# Helical minibinder variants against bacterial tRNA-specific adenosine deaminase

The binder covered a surface of bacterial tRNA-specific adenosine deaminase formed by the N-terminal tail, the helix after it, and a nearby loop running into a strand.

Target sequence: MTDPLIDYDLHWMGRAIELAQSAAMADEVPVGAVIVRHGMMIGGAANQRECLHDPTAHAEMIAITQAAAAIEDWRLEEATLYVTLEPCLMCAGAILQARVPRVVFGASDAKAGAVTSLYQVLNDPRLNHQCEVTSGVMADRCGRMLTEFFASKRAMGKK

Starting binder, 80 residues: GEEELRRRIASYARQEDVLIVKLAPVMERSKAAVGRDASGAEAQSLRRQMRAILNAGLGLFFQINANKAALREAERRRRQ

This is the structural model for those sequences.
């Protein structure tokens, strides 16, 4: 019933949530990502599309670049990526290119998710890499951050 | 200077290696303890140990990144 890996995953999703909260405070969509290898964080970022003027500056993209630099290898072997929102198609592609072996995400993204929602690209056997996926870790809290953020934006936008 | 920053980074990296070695058996013992009694005192103690190791690792991550950023800046200034 109880999985000791769940406490480990809750710890790291908690760190991703903290990054997502910092994004919301900076008026960015609150998505956070951390990359962990051997129990040590090697990359971590929040969504930064607005402040970087970069449509590809999703939390996952920035975290992957940081992690690769940290271990001096483009292959993120033995790493797990934690992200508060289901990766979109762009980020799922980057995850595959980086050979990330495991992905853990919080909230599903019915509109853009490429892991379990619109597409299932991380376990497509035709590709030369597949990921182990764990979904739903702290999903309610991750989802509420997004709901509250967009509700707040709509209220301010009507001014 | 640059040499002090490199020494700090190396020291933090060694501390990470120690934590990695400590973490693996804590994870294995935790699996066994959870299998026996997930809410028992042994399982709870191992969860606390795991969390402490993970938190220490997080601290090292921030120290390493801060010192690497400082080192990159120092190297850039020297090479200009």

Two binder helices lay across target T2 and P4 in the tail, D7 to R15 along the helix, and H38 to G43 in the loop and strand. Every structure and effect here was predicted, and none was measured. Each candidate was made from the template, meaning the best design up to that point.

## The strand and the tail

F61→Y, in binder helix 2, was far superior by the score and became the template. Phenylalanine had rested against target M41, I42 and G43; tyrosine kept M41 and I42, while binder A38 lost its contact with target T2. Tyrosine adds a hydroxyl to the same aromatic ring, but the contacts did not explain so large a gain.

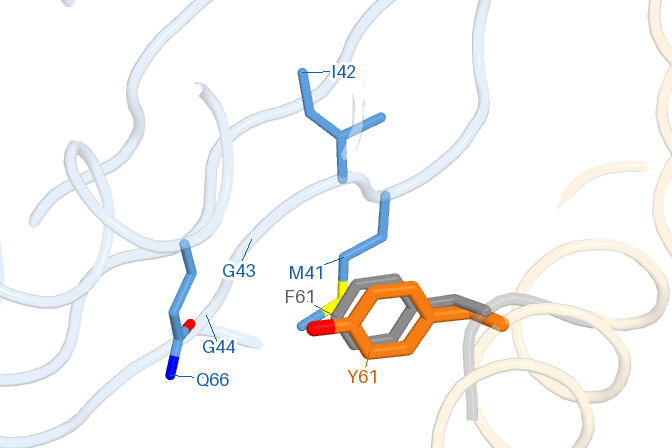
F61→Y, with the old side chain in gray, the new one in orange, and target M41, I42, G43, G44 and Q66 in blue. The close-ups each come from a single predicted structure, whose polar contacts are dashed; some don't hold up in repeat predictions, and the text doesn't count them.

S30→L, in helix 1, gave a superior score and was carried forward. Neither side chain held a steady contact with the target. Leucine favors helices more than serine does, so the benefit may have arisen within the binder.

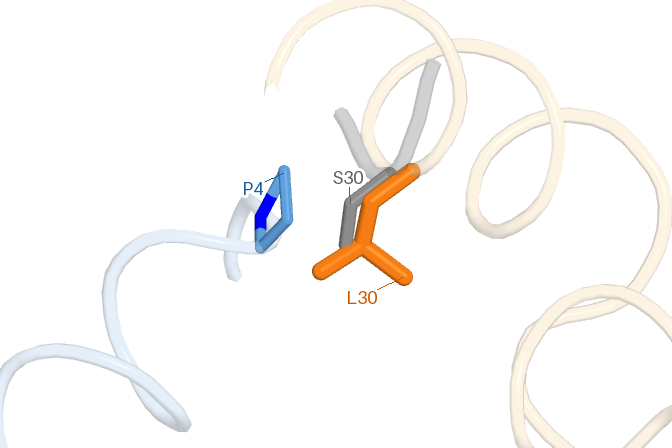
S30→L, with target P4.

## The target helix, the loop and the periphery

M50→L, in helix 2, was far inferior by the score and was dropped. Methionine had nestled against target D7 and Y8, which leucine only grazed. The shorter, branched side chain probably lacked the necessary reach.

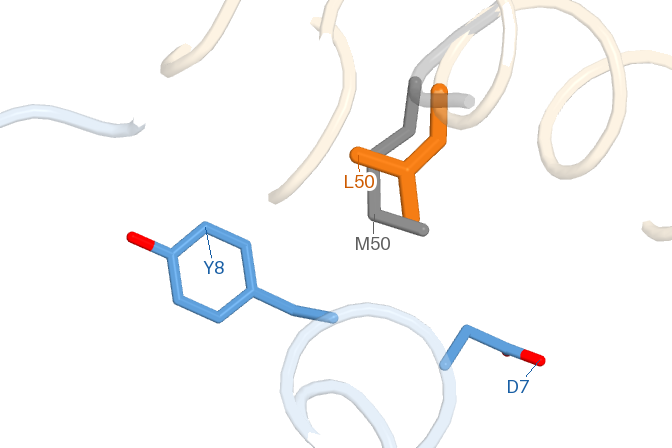
M50→L, with target D7 and Y8.

I20→K, in helix 1, scored about level, leaving the template unchanged. Lysine lay against target H38 and M40 as isoleucine had, perhaps using the hydrocarbon part of its side chain.

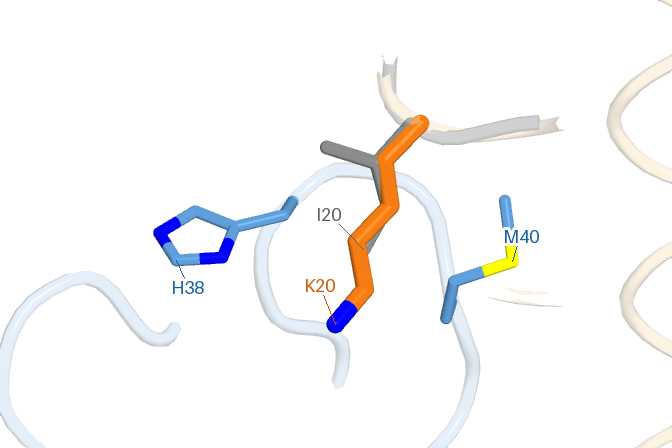
I20→K, with target H38 and M40.

With S11→D, also in helix 1, the score was essentially unchanged and the template stayed. Neither residue engaged the target, consistent with the added charge mattering little.

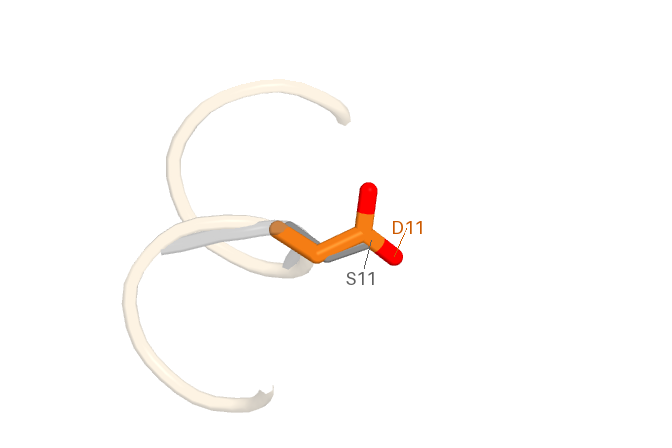
S11→D, with no target residue near enough to draw.

R47→K and L54→F, both in helix 2, made a far inferior candidate, which was discarded. Binder R47 had formed a salt bridge with target D7, and L54 had sat among target Y8, H11, W12 and G39. The candidate could not be placed reliably, so its contacts were unknown. A phenyl ring might have crowded the leucine's site, but this pair did not separate the two effects.

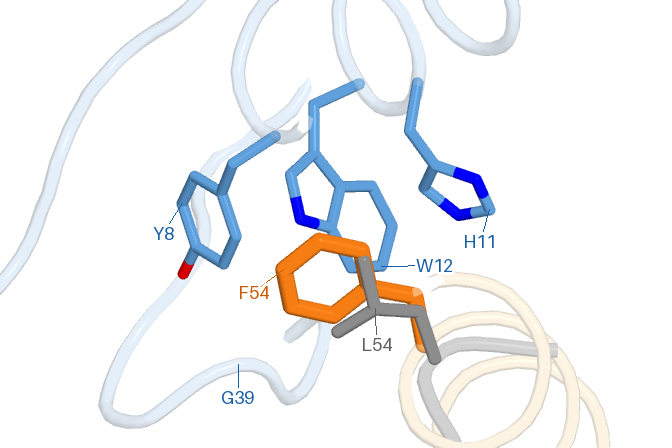
L54→F laid onto the earlier design's pose, with target Y8, H11, W12 and G39.

## The two ends of the interface

The helix 1 pair E16→N and V34→T was far inferior by the score and was not kept. Asparagine settled against target M40, which glutamate had only brushed. Threonine contacted target T2, whereas valine had lightly touched both T2 and P4. These contacts did not account for the loss, and neither replacement could be singled out.

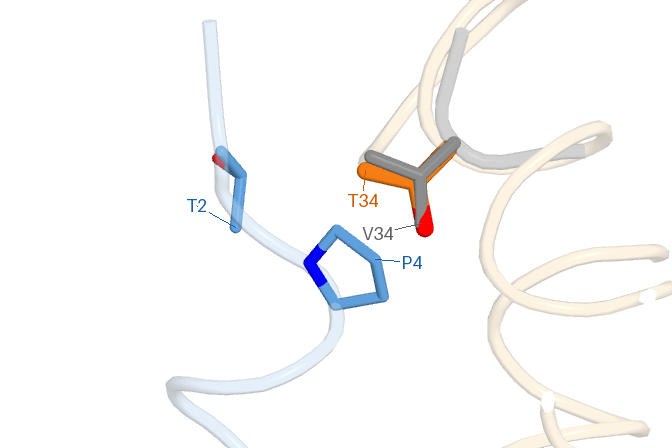
V34→T, with target T2 and P4.

Y61→E produced a far inferior score, so tyrosine stayed. In the template, the ring covered target M41, I42 and G43; glutamate merely skimmed M40 and M41, although binder V34 gained contact with target T2. A carboxylate was probably a poor substitute for a broad ring on this nonpolar stretch of strand.

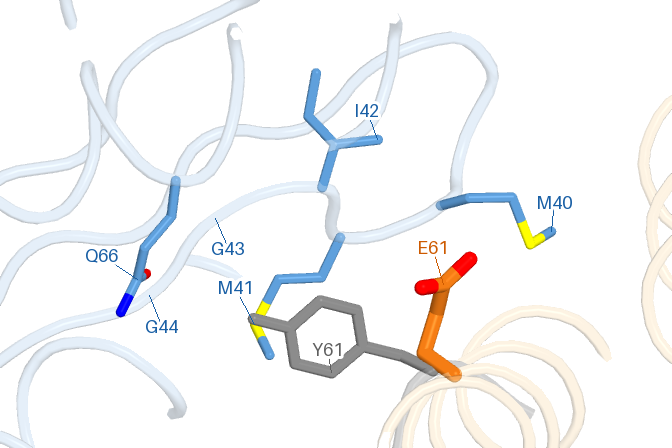
Y61→E, with target M40, M41, I42, G43, G44 and Q66.

I20→V, together with A38→G in the binder loop, scored on a par with the template and was not adopted. Valine preserved the contacts with target H38 and M40. Alanine had no steady partner, and glycine only grazed target M1. Position 20 again appeared tolerant.

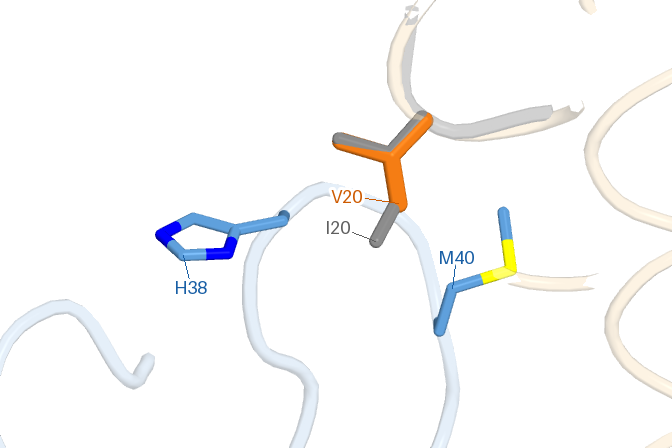
I20→V, with target H38 and M40.

Combining V34→I with Y61→T proved far inferior by the score, and neither was retained. Isoleucine firmed up valine's light contact with target T2 and P4. Threonine lost target I42 and G43 and scarcely reached M41. Lost strand coverage was the likelier cause, given the glutamate result, though it was not isolated here.

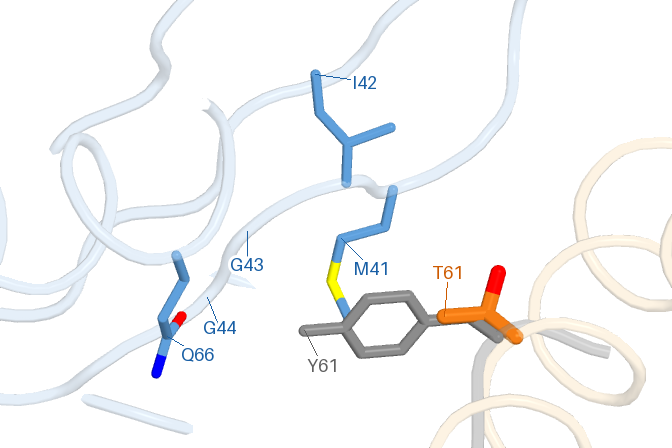
Y61→T, with target M41, I42, G43, G44 and Q66.

## The periphery and the polar side of the target helix

A32→E, in helix 1, left the score about the same and the template in place. Neither side chain had a lasting target contact, so the new charge had no evident partner there.

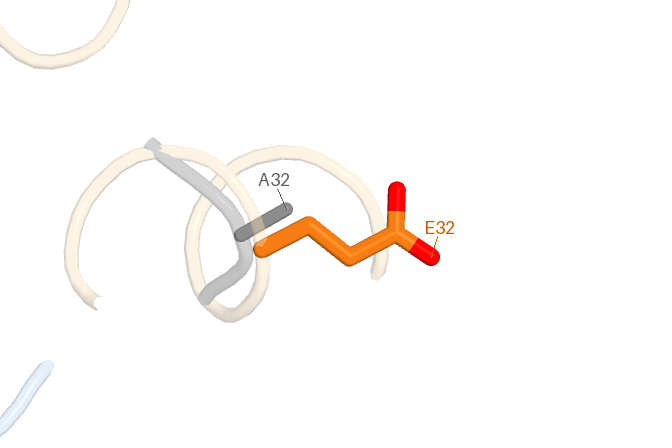
A32→E, with no target residue within drawing range.

N55→F, in helix 2, was far inferior by the score and was set aside. Asparagine had only brushed target H11, yet with phenylalanine no dependable binding pose emerged. There may have been too little room for a large ring beside the target helix.

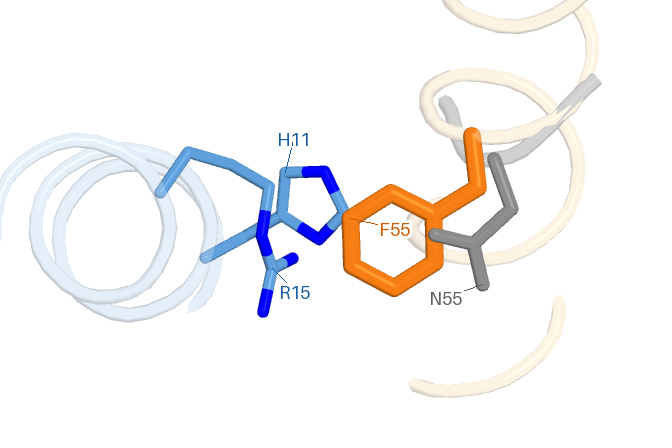
N55→F laid onto the earlier design's pose, with target H11 and R15.

A13→K in helix 1 and R47→K in helix 2 were jointly superior by the score, and both entered the template. Position 13 had no steady target contact before or after. K47 preserved arginine's contact and salt bridge with target D7, while binder V34 and A38 gained contact with target T2. Neither replacement could be credited alone. Lysine was evidently acceptable at 47, however, which pointed to L54→F as the likely liability in the earlier pair.

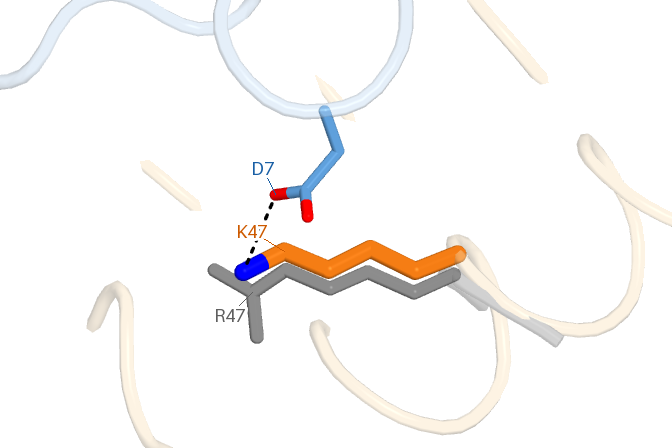
R47→K, with target D7.

L58→D, in helix 2, roughly tied with the template and was not carried forward. Leucine had leaned on target W12, R15 and M41. Aspartate kept W12 and R15, lost M41, and added a hydrogen bond to H11 and a salt bridge with R15. Hydrogen bonds also appeared from binder N55 to target R15 and from binder Y61 to the backbone of target G44. The polar gains may only have offset the lost nonpolar contact and the cost of stripping water from a charge.

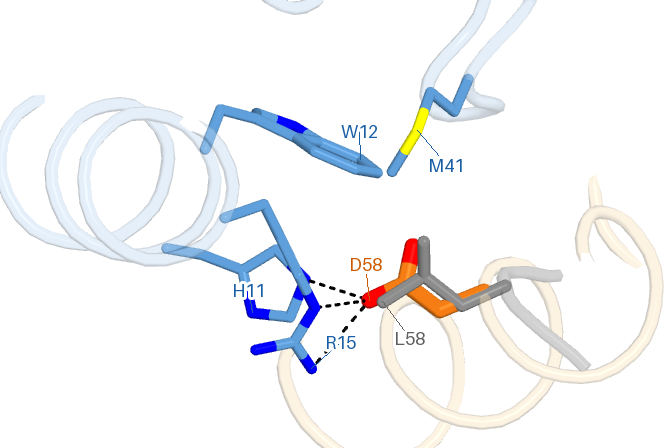
L58→D, with target H11, W12, R15 and M41.

## Across the strand and the target helix

The candidate bearing M50→I and Y61→F was far inferior by the score and was rejected. Isoleucine lost methionine's hold on target D7 and Y8, while phenylalanine kept the ring's contacts with M41, I42 and G43. Both could have contributed, since a branched residue at 50 and phenylalanine at 61 had each been inferior in single comparisons.

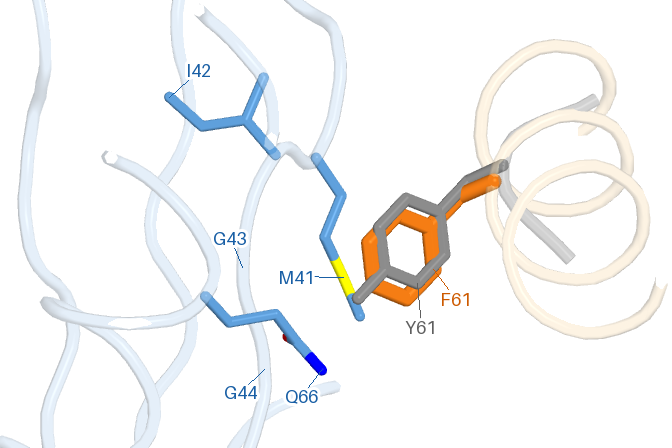
Y61→F, with target M41, I42, G43, G44 and Q66.

For Y61→M the score was inferior, and the template stood. Methionine retained target M41 but gave up I42 and G43. The penalty was smaller than with glutamate, suggesting that a flexible nonpolar chain could partly stand in for the ring.

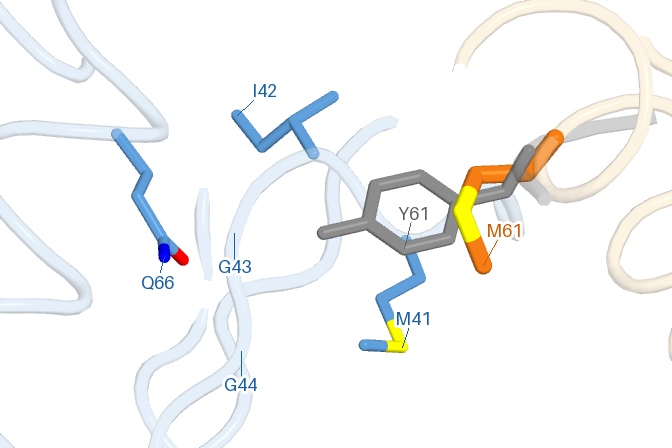
Y61→M, with target M41, I42, G43, G44 and Q66.

L19→H in helix 1 with N55→H in helix 2 came out far inferior by the score, and neither was kept. Binder H19 still lay against target M40, and H55 touched target H11 as lightly as asparagine had. Binder E16 gained contact with target M40, while Y61 lost target G43. A polar ring may have suited M40 poorly, or position 55 may again have resisted bulk; the pair left this unresolved.

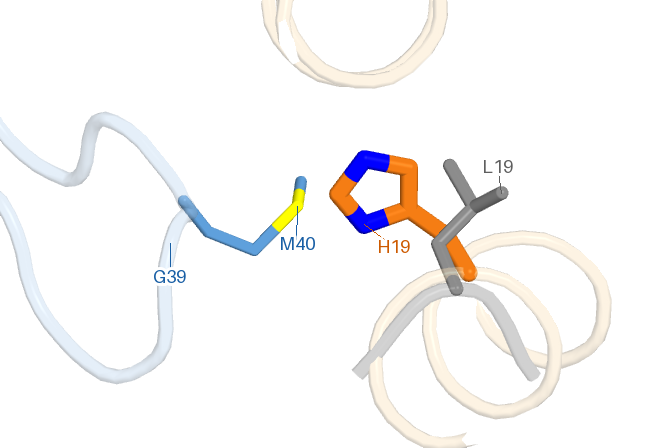
L19→H, with target G39 and M40.

## The whole interface

The best design carried A13→K, S30→L, R47→K and F61→Y. It was far superior to the start by the score, and its interface was predicted with confidence.

Final binder: GEEELRRRIASYKRQEDVLIVKLAPVMERLKAAVGRDASGAEAQSLKRQMRAILNAGLGLYFQINANKAALREAERRRRQ

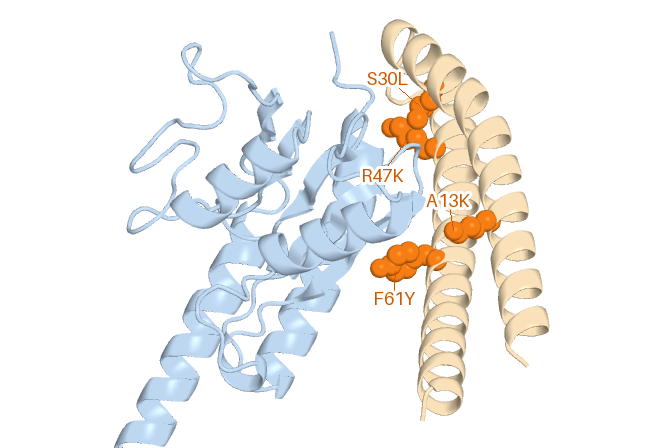
The final complex, with the target in pale blue, the binder in pale orange, and side chains that differ from the start as orange spheres.

The predictions favored tyrosine at binder position 61, over target M41, I42 and G43, and methionine at 50, reaching target D7 and Y8. Less directly, they supported leucine at 54, among target Y8, H11, W12 and G39, and leucine at 19, against target M40. Either lysine or arginine at 47 paired with target D7. Away from the steady contacts, leucine was preferred to serine at 30.

Binder position 20 accepted isoleucine, valine or lysine, position 58 accepted leucine or aspartate, and peripheral positions 11, 13 and 32 tolerated the charges tried. The predictions argued against removing the ring at 61, using shorter branched chains at 50, and adding bulky rings at 55 and probably 54. Extra hydrogen bonds did not by themselves ensure better predicted binding.